# Designing a nanobody against a DUF503 protein

The target is a DUF503 domain-containing protein from unclassified Chloroflexota.

Target sequence: MALCYIEIKIDLPFAQNLKDKRSILTSISSRISKKYNVSIAEIDFNDVWKSAKLGMAIVAQNGRIFDSMIECITVYIETTFPEIRVSIIHKEIL

Starting nanobody, numbered sequentially along the chain: QVQLQESGGGLVQPGGSLRLSCAASGTIADIDLLGWYRQAPGKERELVASILDDGSTSYAESVEGRFTISRDNVKNTLYLQMNSLKPEDTAMYYCRDFPSDSWGQGTQVTVSS

Folding the sequences together gives this model.
């Protein structure tokens, strides 16, 4: 049994206002929750429309899958929204 | 279990074109996000392009405008059209099915004068 917590930064250079950002983040969170067994929440930059920080928690029987699962999620976000840039800013395996 | 097989690699001059194919077989009901990676000698493997089942795509900055990813959902085949090839595009190219974390064996692309 393993637990991974990651923080990702999302850059939204074309977001025009907080409503734009909220709509994109809601779509991202909804799609990730439907496809992956993860807990996800916005944890910083709430008042900044060109950036977001998301926290995600992942539980698995085997810790070997965390790197591939994290990459799949980040590629999924960037493919769904090709103007968005995603970077991992913190990763912790518990 | 998804099996992936790449083809279409080869030797080409700078400025030339190649089209890579990746055939998927096996348990393919949930194929959703597919991608092309490449690995040059002594370098880490890097994502080149990705595509979703709805046609959304993304590209690495180094290949944008030159490469085009596409898929045929009837044939379960992923393609990479590579135009305006440069020596720095020389690498082993791999396709990946992200949901199953399945990889092909790779196809070599060599761009040299």
């Amino acid at each position: 049994m393993a637990l991974c917590y990651i923080e990702i930064k999302i850059d939204l250079p074309f977001a025009q206002n907080l409503k734009d950002k909220r709509s994109i983040l809601t779509s991202i969170s909804s799609r990730i929750s439907k496809k992956y067994n993860v807990s996800i929440a916005e944890i910083d930059f709430n008042d900044v429309w060109k950036s977001a920080k998301l926290g995600m928690a992942i539980v698995a029987q085997n810790g070997r899958i965390f790197d591939s699962m994290i990459e799949c999620i980040t590629v999924y976000i960037e493919t769904t929204f090709p103007e968005i840039r995603v970077s991992i800013i913190h990763k912790e395996i518990l | 279990q998804v099996q992936l097989q790449e083809s279409g690699g080869g030797l080409v001059q700078p400025g030339g074109s190649l089209r890579l194919s990746c055939a998927a077989s096996g348990t393919i009901a949930d194929i959703d996000l597919l991608g092309w990676y490449r690995q040059a000698p002594g370098k880490e493997r890097e994502l080149v392009a990705s595509i979703l089942d709805d046609g959304s795509t993304s590209y690495a900055e180094s290949v944008e405008g030159r490469f085009t990813i596409s898929r045929d959902n009837v044939k379960n085949t992923l393609y990479l059209q590579m135009n305006s090839l440069k020596p720095e595009d020389t690498a082993m190219y791999y396709c990946r099915d992200f949901p199953s974390d399945s990889w092909g064996q790779g196809t070599q692309v060599t761009v040299s004068s």

Every structure and binding effect described here is a computed prediction, and none has been measured.

## CDR1 and CDR2 along the target helix

The first candidate makes the mutation L52Y in the nanobody's CDR2, where leucine rests against target residues Y76, T79 and T80. It is expected to be a much weaker binder than the starting design, which remains the incumbent. No reliable binding mode emerges, perhaps because the ring is too bulky for this spot.

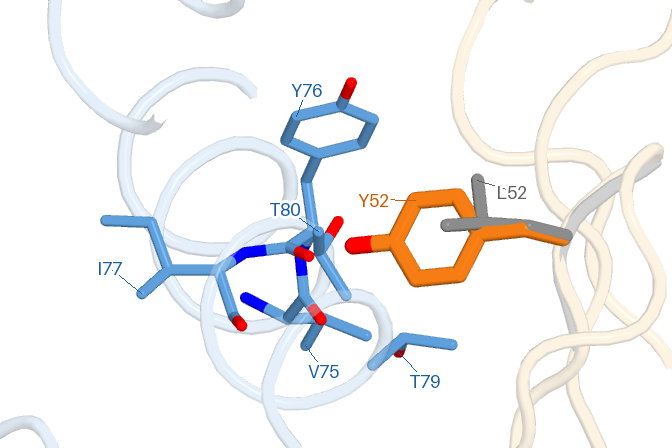
L52Y overlaid on the earlier pose near target Y76, T79 and T80, with the old side chain gray, the new one orange and target residues blue. Here and below, any dashes link polar atoms that lie close in one sampled model; some don't hold up in repeat predictions, and the text doesn't count them.

S56R, also in CDR2, replaces a serine that lies against target T79. This candidate is expected to be a stronger binder and becomes the incumbent. The arginine reaches target T80 and hydrogen bonds to its backbone, which may outweigh sitting near the like charge of target R31.

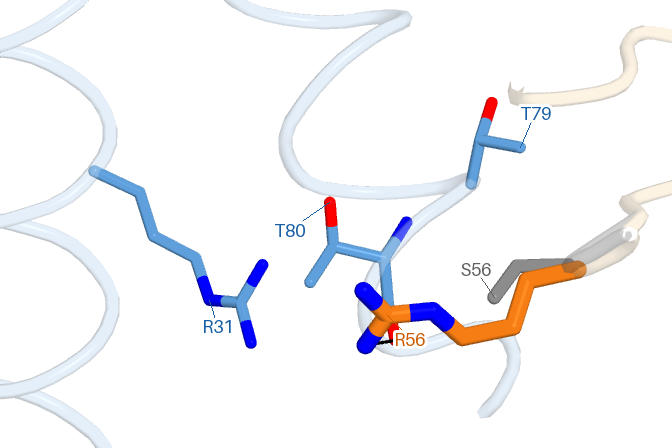
S56R with target R31, T79 and T80.

In CDR1, L33F changes a leucine nestled against target V75, Y76 and T79. The expected result is a much weaker binder. Its placement is uncertain, and a rigid ring may not fit where leucine does.

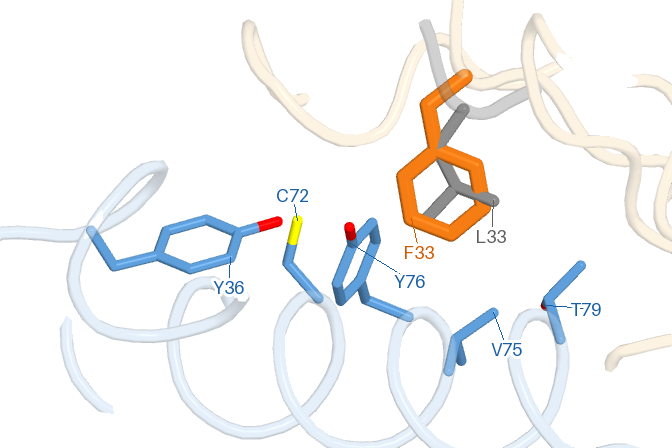
L33F overlaid on the earlier pose near target V75, Y76 and T79.

The next candidate combines D32L, R56S and P99E. In the incumbent, CDR1's D32 forms a salt bridge with target K35, R56 holds target T80, and CDR3's P99 makes no lasting contact. Together the mutations are expected to give a much weaker binder. L32 lies against target K35 and Y76, S56 only grazes target T79, and E99 pairs with K35. Losing the aspartate's charge could be costly, but the mutations cannot be separated here.

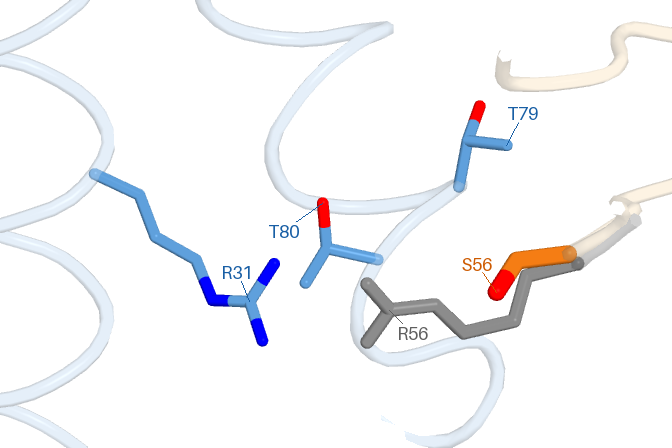
R56S with target R31, T79 and T80.

L33A shortens the leucine that meets target V75, Y76 and T79. A much weaker binder is expected, and the complex has no dependable arrangement. A methyl group probably leaves too much of this hydrophobic patch uncovered.

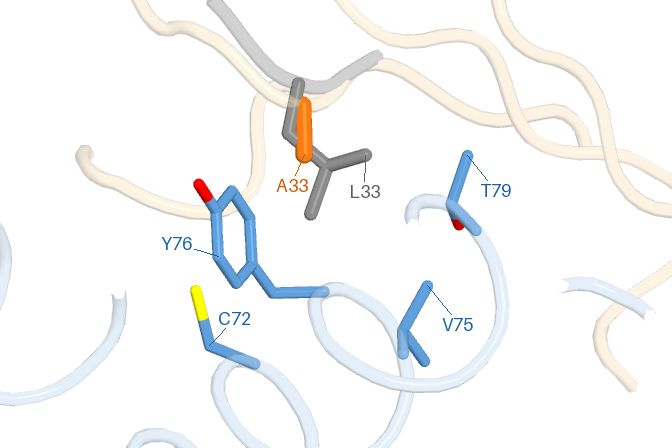
L33A overlaid on the earlier pose near target V75, Y76 and T79.

Another candidate joins R56S, T57H and P99E. Beforehand, R56 bonds to target T80, CDR2's T57 brushes target T79 and P82, and P99 has no steady partner. The combination is expected to be a stronger binder and takes over as incumbent, so serine returns at 56.

S56 and H57 touch the target only lightly, and the nanobody's S58 loosens against target T79, while E99 gains a salt bridge with target K35. That bridge is a plausible source of the gain, though it is not tested alone. The earlier triple mutant shared R56S and P99E, which casts suspicion on its D32L.

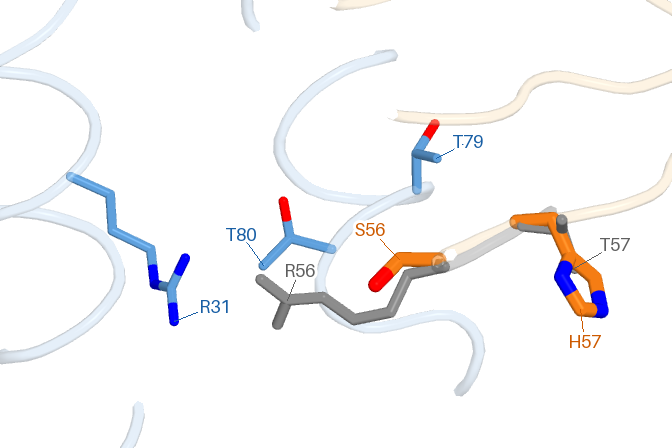
R56S and T57H with target R31, T79 and T80.

## Position 58 and the hydrophobic patch

S58G removes a CDR2 side chain that skims target E78, T79 and P82. This candidate is expected to be a weaker binder. Glycine keeps only a faint contact with T79, and it may also make the backbone more flexible.

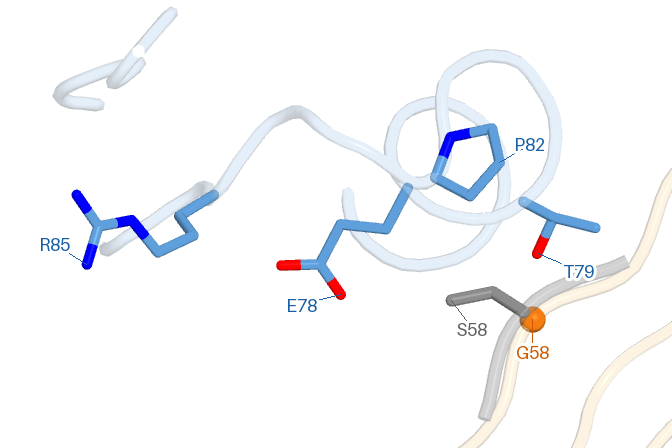
S58G with target E78, T79 and P82.

L33S puts serine in place of the leucine against target V75, Y76 and T79. It is expected to be a much weaker binder than the incumbent. No trustworthy pose results, and a small polar group seems a poor match for this largely nonpolar surface.

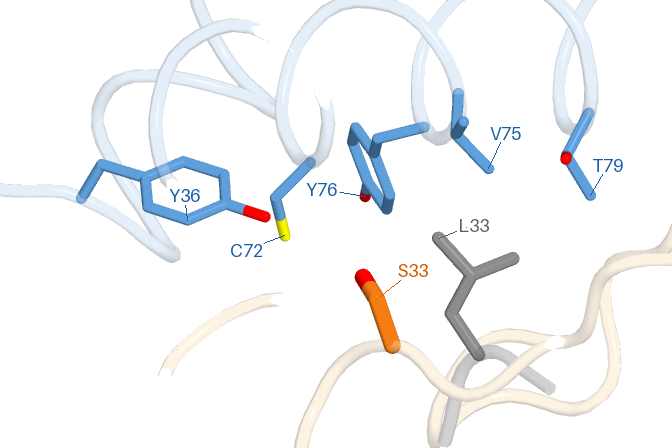
L33S with target V75, Y76 and T79.

With S58K, the serine that lightly touches target E78, T79 and P82 becomes lysine. The expectation is a stronger binder, and this candidate is the new incumbent. Lysine lies along E78 and P82 and forms a salt bridge with E78, so both its reach and its charge probably help.

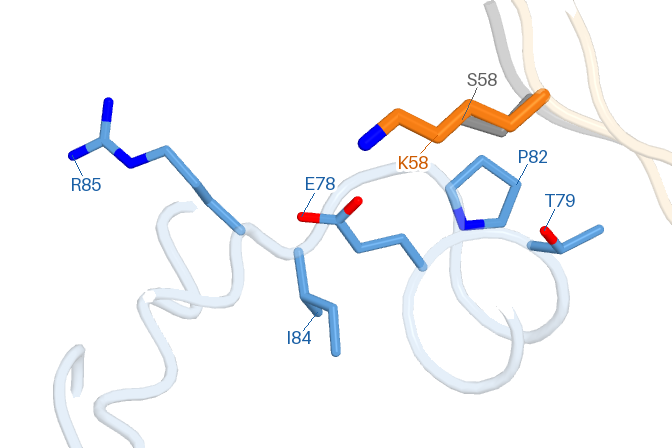
S58K with target E78, T79 and P82.

## The charged contacts and the helix face

L52R, R96H and E99D arrive together. L52 covers target Y76, T79 and T80, while CDR3's R96 and E99 form salt bridges with target E71 and K35, respectively. This candidate is expected to be a much weaker binder. It cannot be placed with confidence, so the contacts do not reveal which mutation matters most.

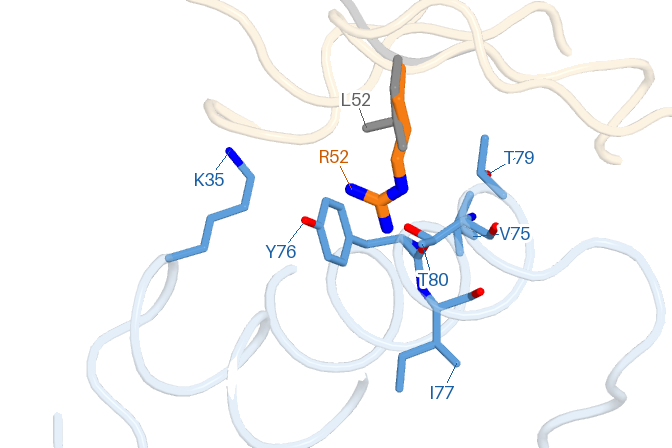
L52R overlaid on the earlier pose near target Y76, T79 and T80.

The next candidate carries S50R, R96Q and F98D. CDR2's S50 hydrogen bonds to target T79, R96 pairs with target E71, and CDR3's F98 sits against target C72 and V75. The trio is expected to make a much weaker binder, with no settled pose. Crowding at 50, lost charge at 96 and an acid on a hydrophobic surface could each contribute.

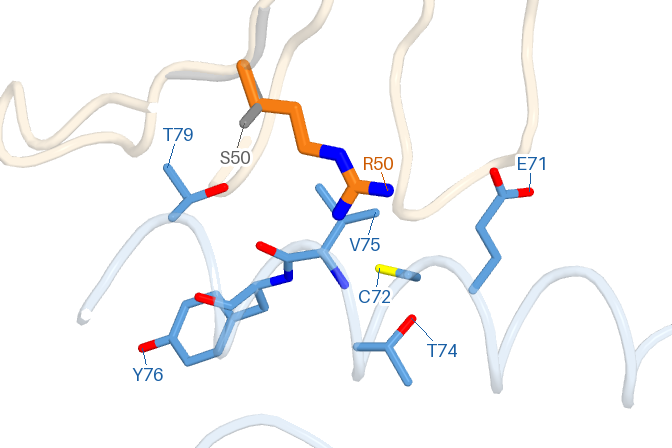
S50R overlaid on the earlier pose near target E71, V75 and T79.

D32Y replaces the aspartate that rests on target K35 and pairs with its charge. A weaker binder is expected. Tyrosine still contacts K35, but the salt bridge is gone, as is the one from the nanobody's E99. As with D32L, this suggests that the lysine favors an acidic partner at 32.

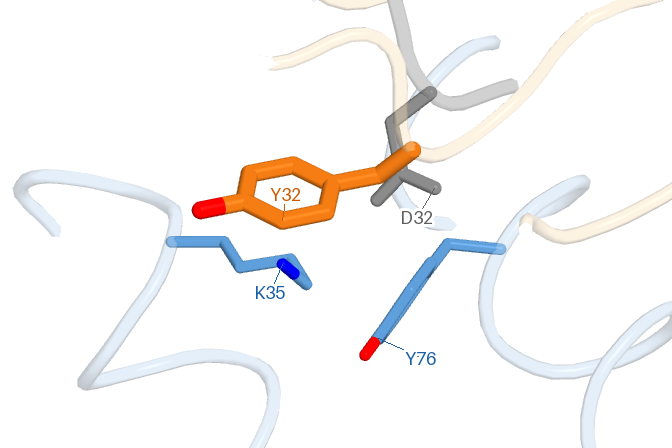
D32Y with target K35 and Y76.

S50G, L52R and E99D alter the hydrogen bond to target T79, the leucine over target Y76, T79 and T80, and the salt bridge to target K35. The resulting candidate is expected to be a much weaker binder.

G50 hardly reaches T79. R52 keeps leucine's neighbors and hydrogen bonds to T80, but sits close to the positive charge of target R31. D99 retains the bridge to K35. Elsewhere, the nanobody's R96 and D101 gain hydrogen bonds to target S68, and its Y37 settles against target E71. These gains apparently fail to offset the lost serine bond, the charge repulsion, or both.

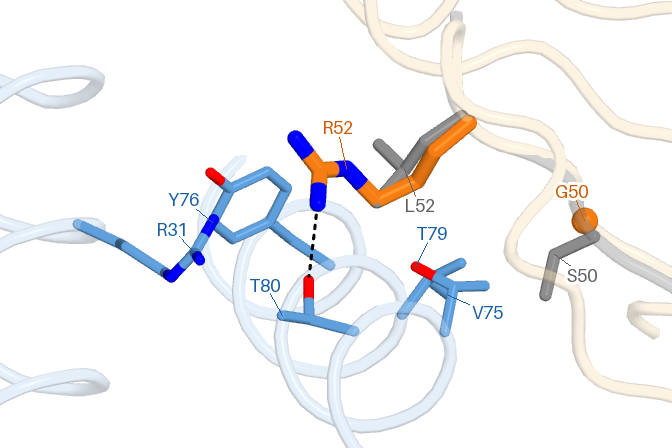
L52R and S50G with target R31, Y76, T79 and T80.

## Around Y76, T79 and E78

L33R brings a long, charged side chain to leucine's place against target V75, Y76 and T79. It is expected to be a much weaker binder. The pose is unresolved, plausibly because burying a charge here is costly.

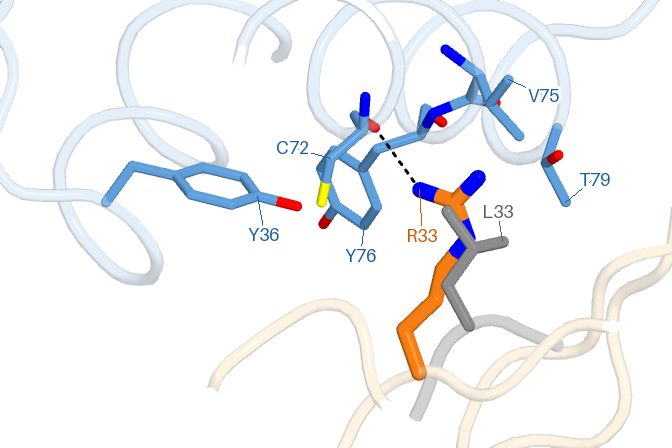
L33R with target V75, Y76 and T79.

L52Q swaps the leucine on target Y76, T79 and T80 for a polar residue of similar size. Here the expected outcome is a much weaker binder. Glutamine still meets Y76 and T79 and hydrogen bonds to T80, while the nanobody's K58 loses contact with target P82. The new bond seems a poor trade for leucine's nonpolar fit.

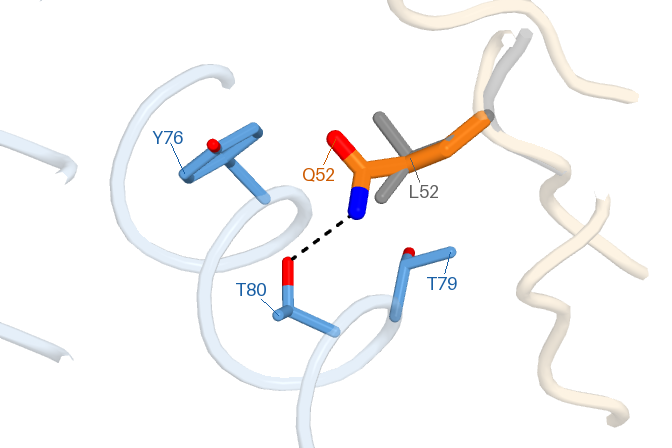
L52Q with target Y76, T79 and T80.

L33I moves the branch point of the side chain that contacts target V75, Y76 and T79. Compared with the incumbent, it is expected to be a much weaker binder. Isoleucine keeps only Y76, which suggests that the site depends on leucine's shape as well as its hydrophobicity.

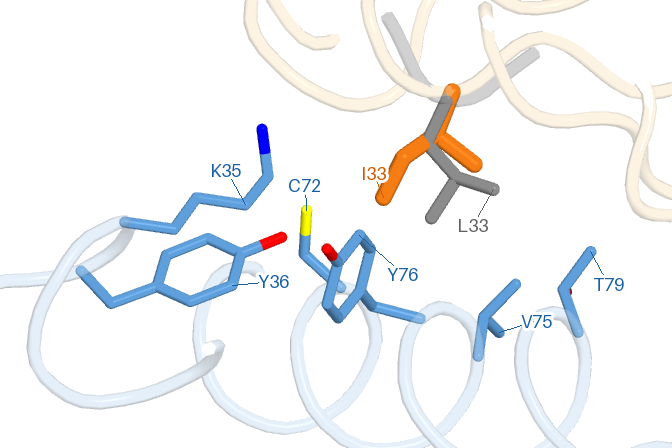
L33I with target V75, Y76 and T79.

K58H replaces the lysine that lies along target E78 and P82 and pairs with E78. This candidate is expected to be a weaker binder. Histidine contacts target E78 and T79 without a salt bridge, probably because it is shorter and mostly uncharged. A new hydrogen bond from the nanobody's D101 to target S68 does not appear to compensate.

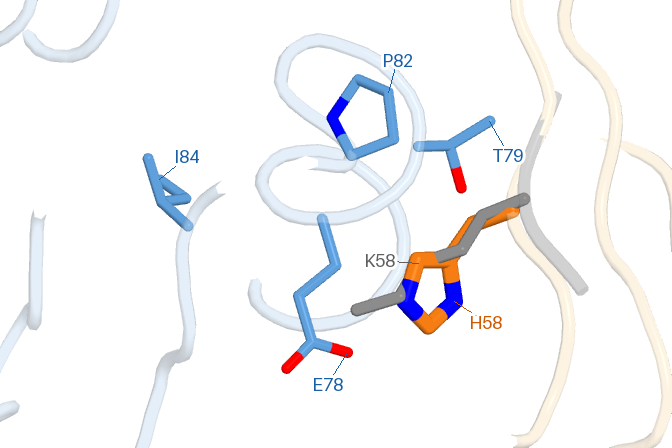
K58H with target E78, T79 and P82.

## What this target wants

The best design carries T57H, S58K and P99E. It has a confidently modelled interface and is expected to be a much stronger binder than the starting nanobody.

Final sequence: QVQLQESGGGLVQPGGSLRLSCAASGTIADIDLLGWYRQAPGKERELVASILDDGSHKYAESVEGRFTISRDNVKNTLYLQMNSLKPEDTAMYYCRDFESDSWGQGTQVTVSS

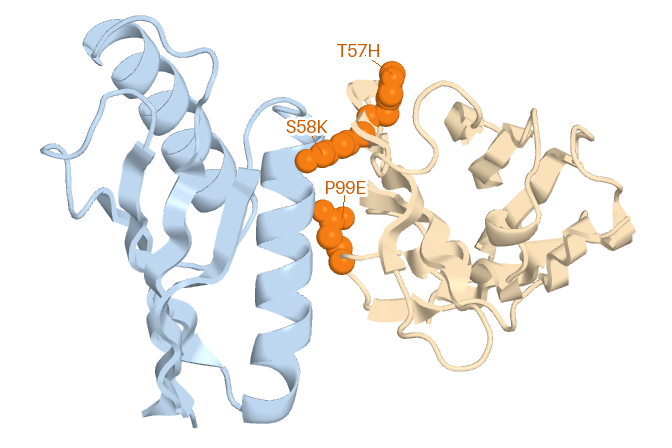
The final complex, with the target pale blue, the nanobody pale orange and side chains that differ from the start as orange spheres.

The predictions favor a close nonpolar fit on the target helix around V75, Y76 and T79, with leucine at nanobody positions 33 and 52. In the model, the nanobody's L47 and F98 extend this cover over target V75 and C72, while its S50 and Y37 hydrogen bond to target T79 and E71. None of those four is tested alone.

Around that core, the predictions favor complementary charges: nanobody D32 and E99 for target K35, lysine at 58 for target E78, and R96 for target E71. The evidence is most direct at 32 and 58, since 96 and 99 change only in combinations. Position 56 accommodates serine or arginine, and the contribution of H57 is unclear.

The changes to avoid are resizing, reshaping or adding polarity to the two central leucines, and removing the charge at 32 or 58. In these predictions, an extra hydrogen bond does not make up for such losses.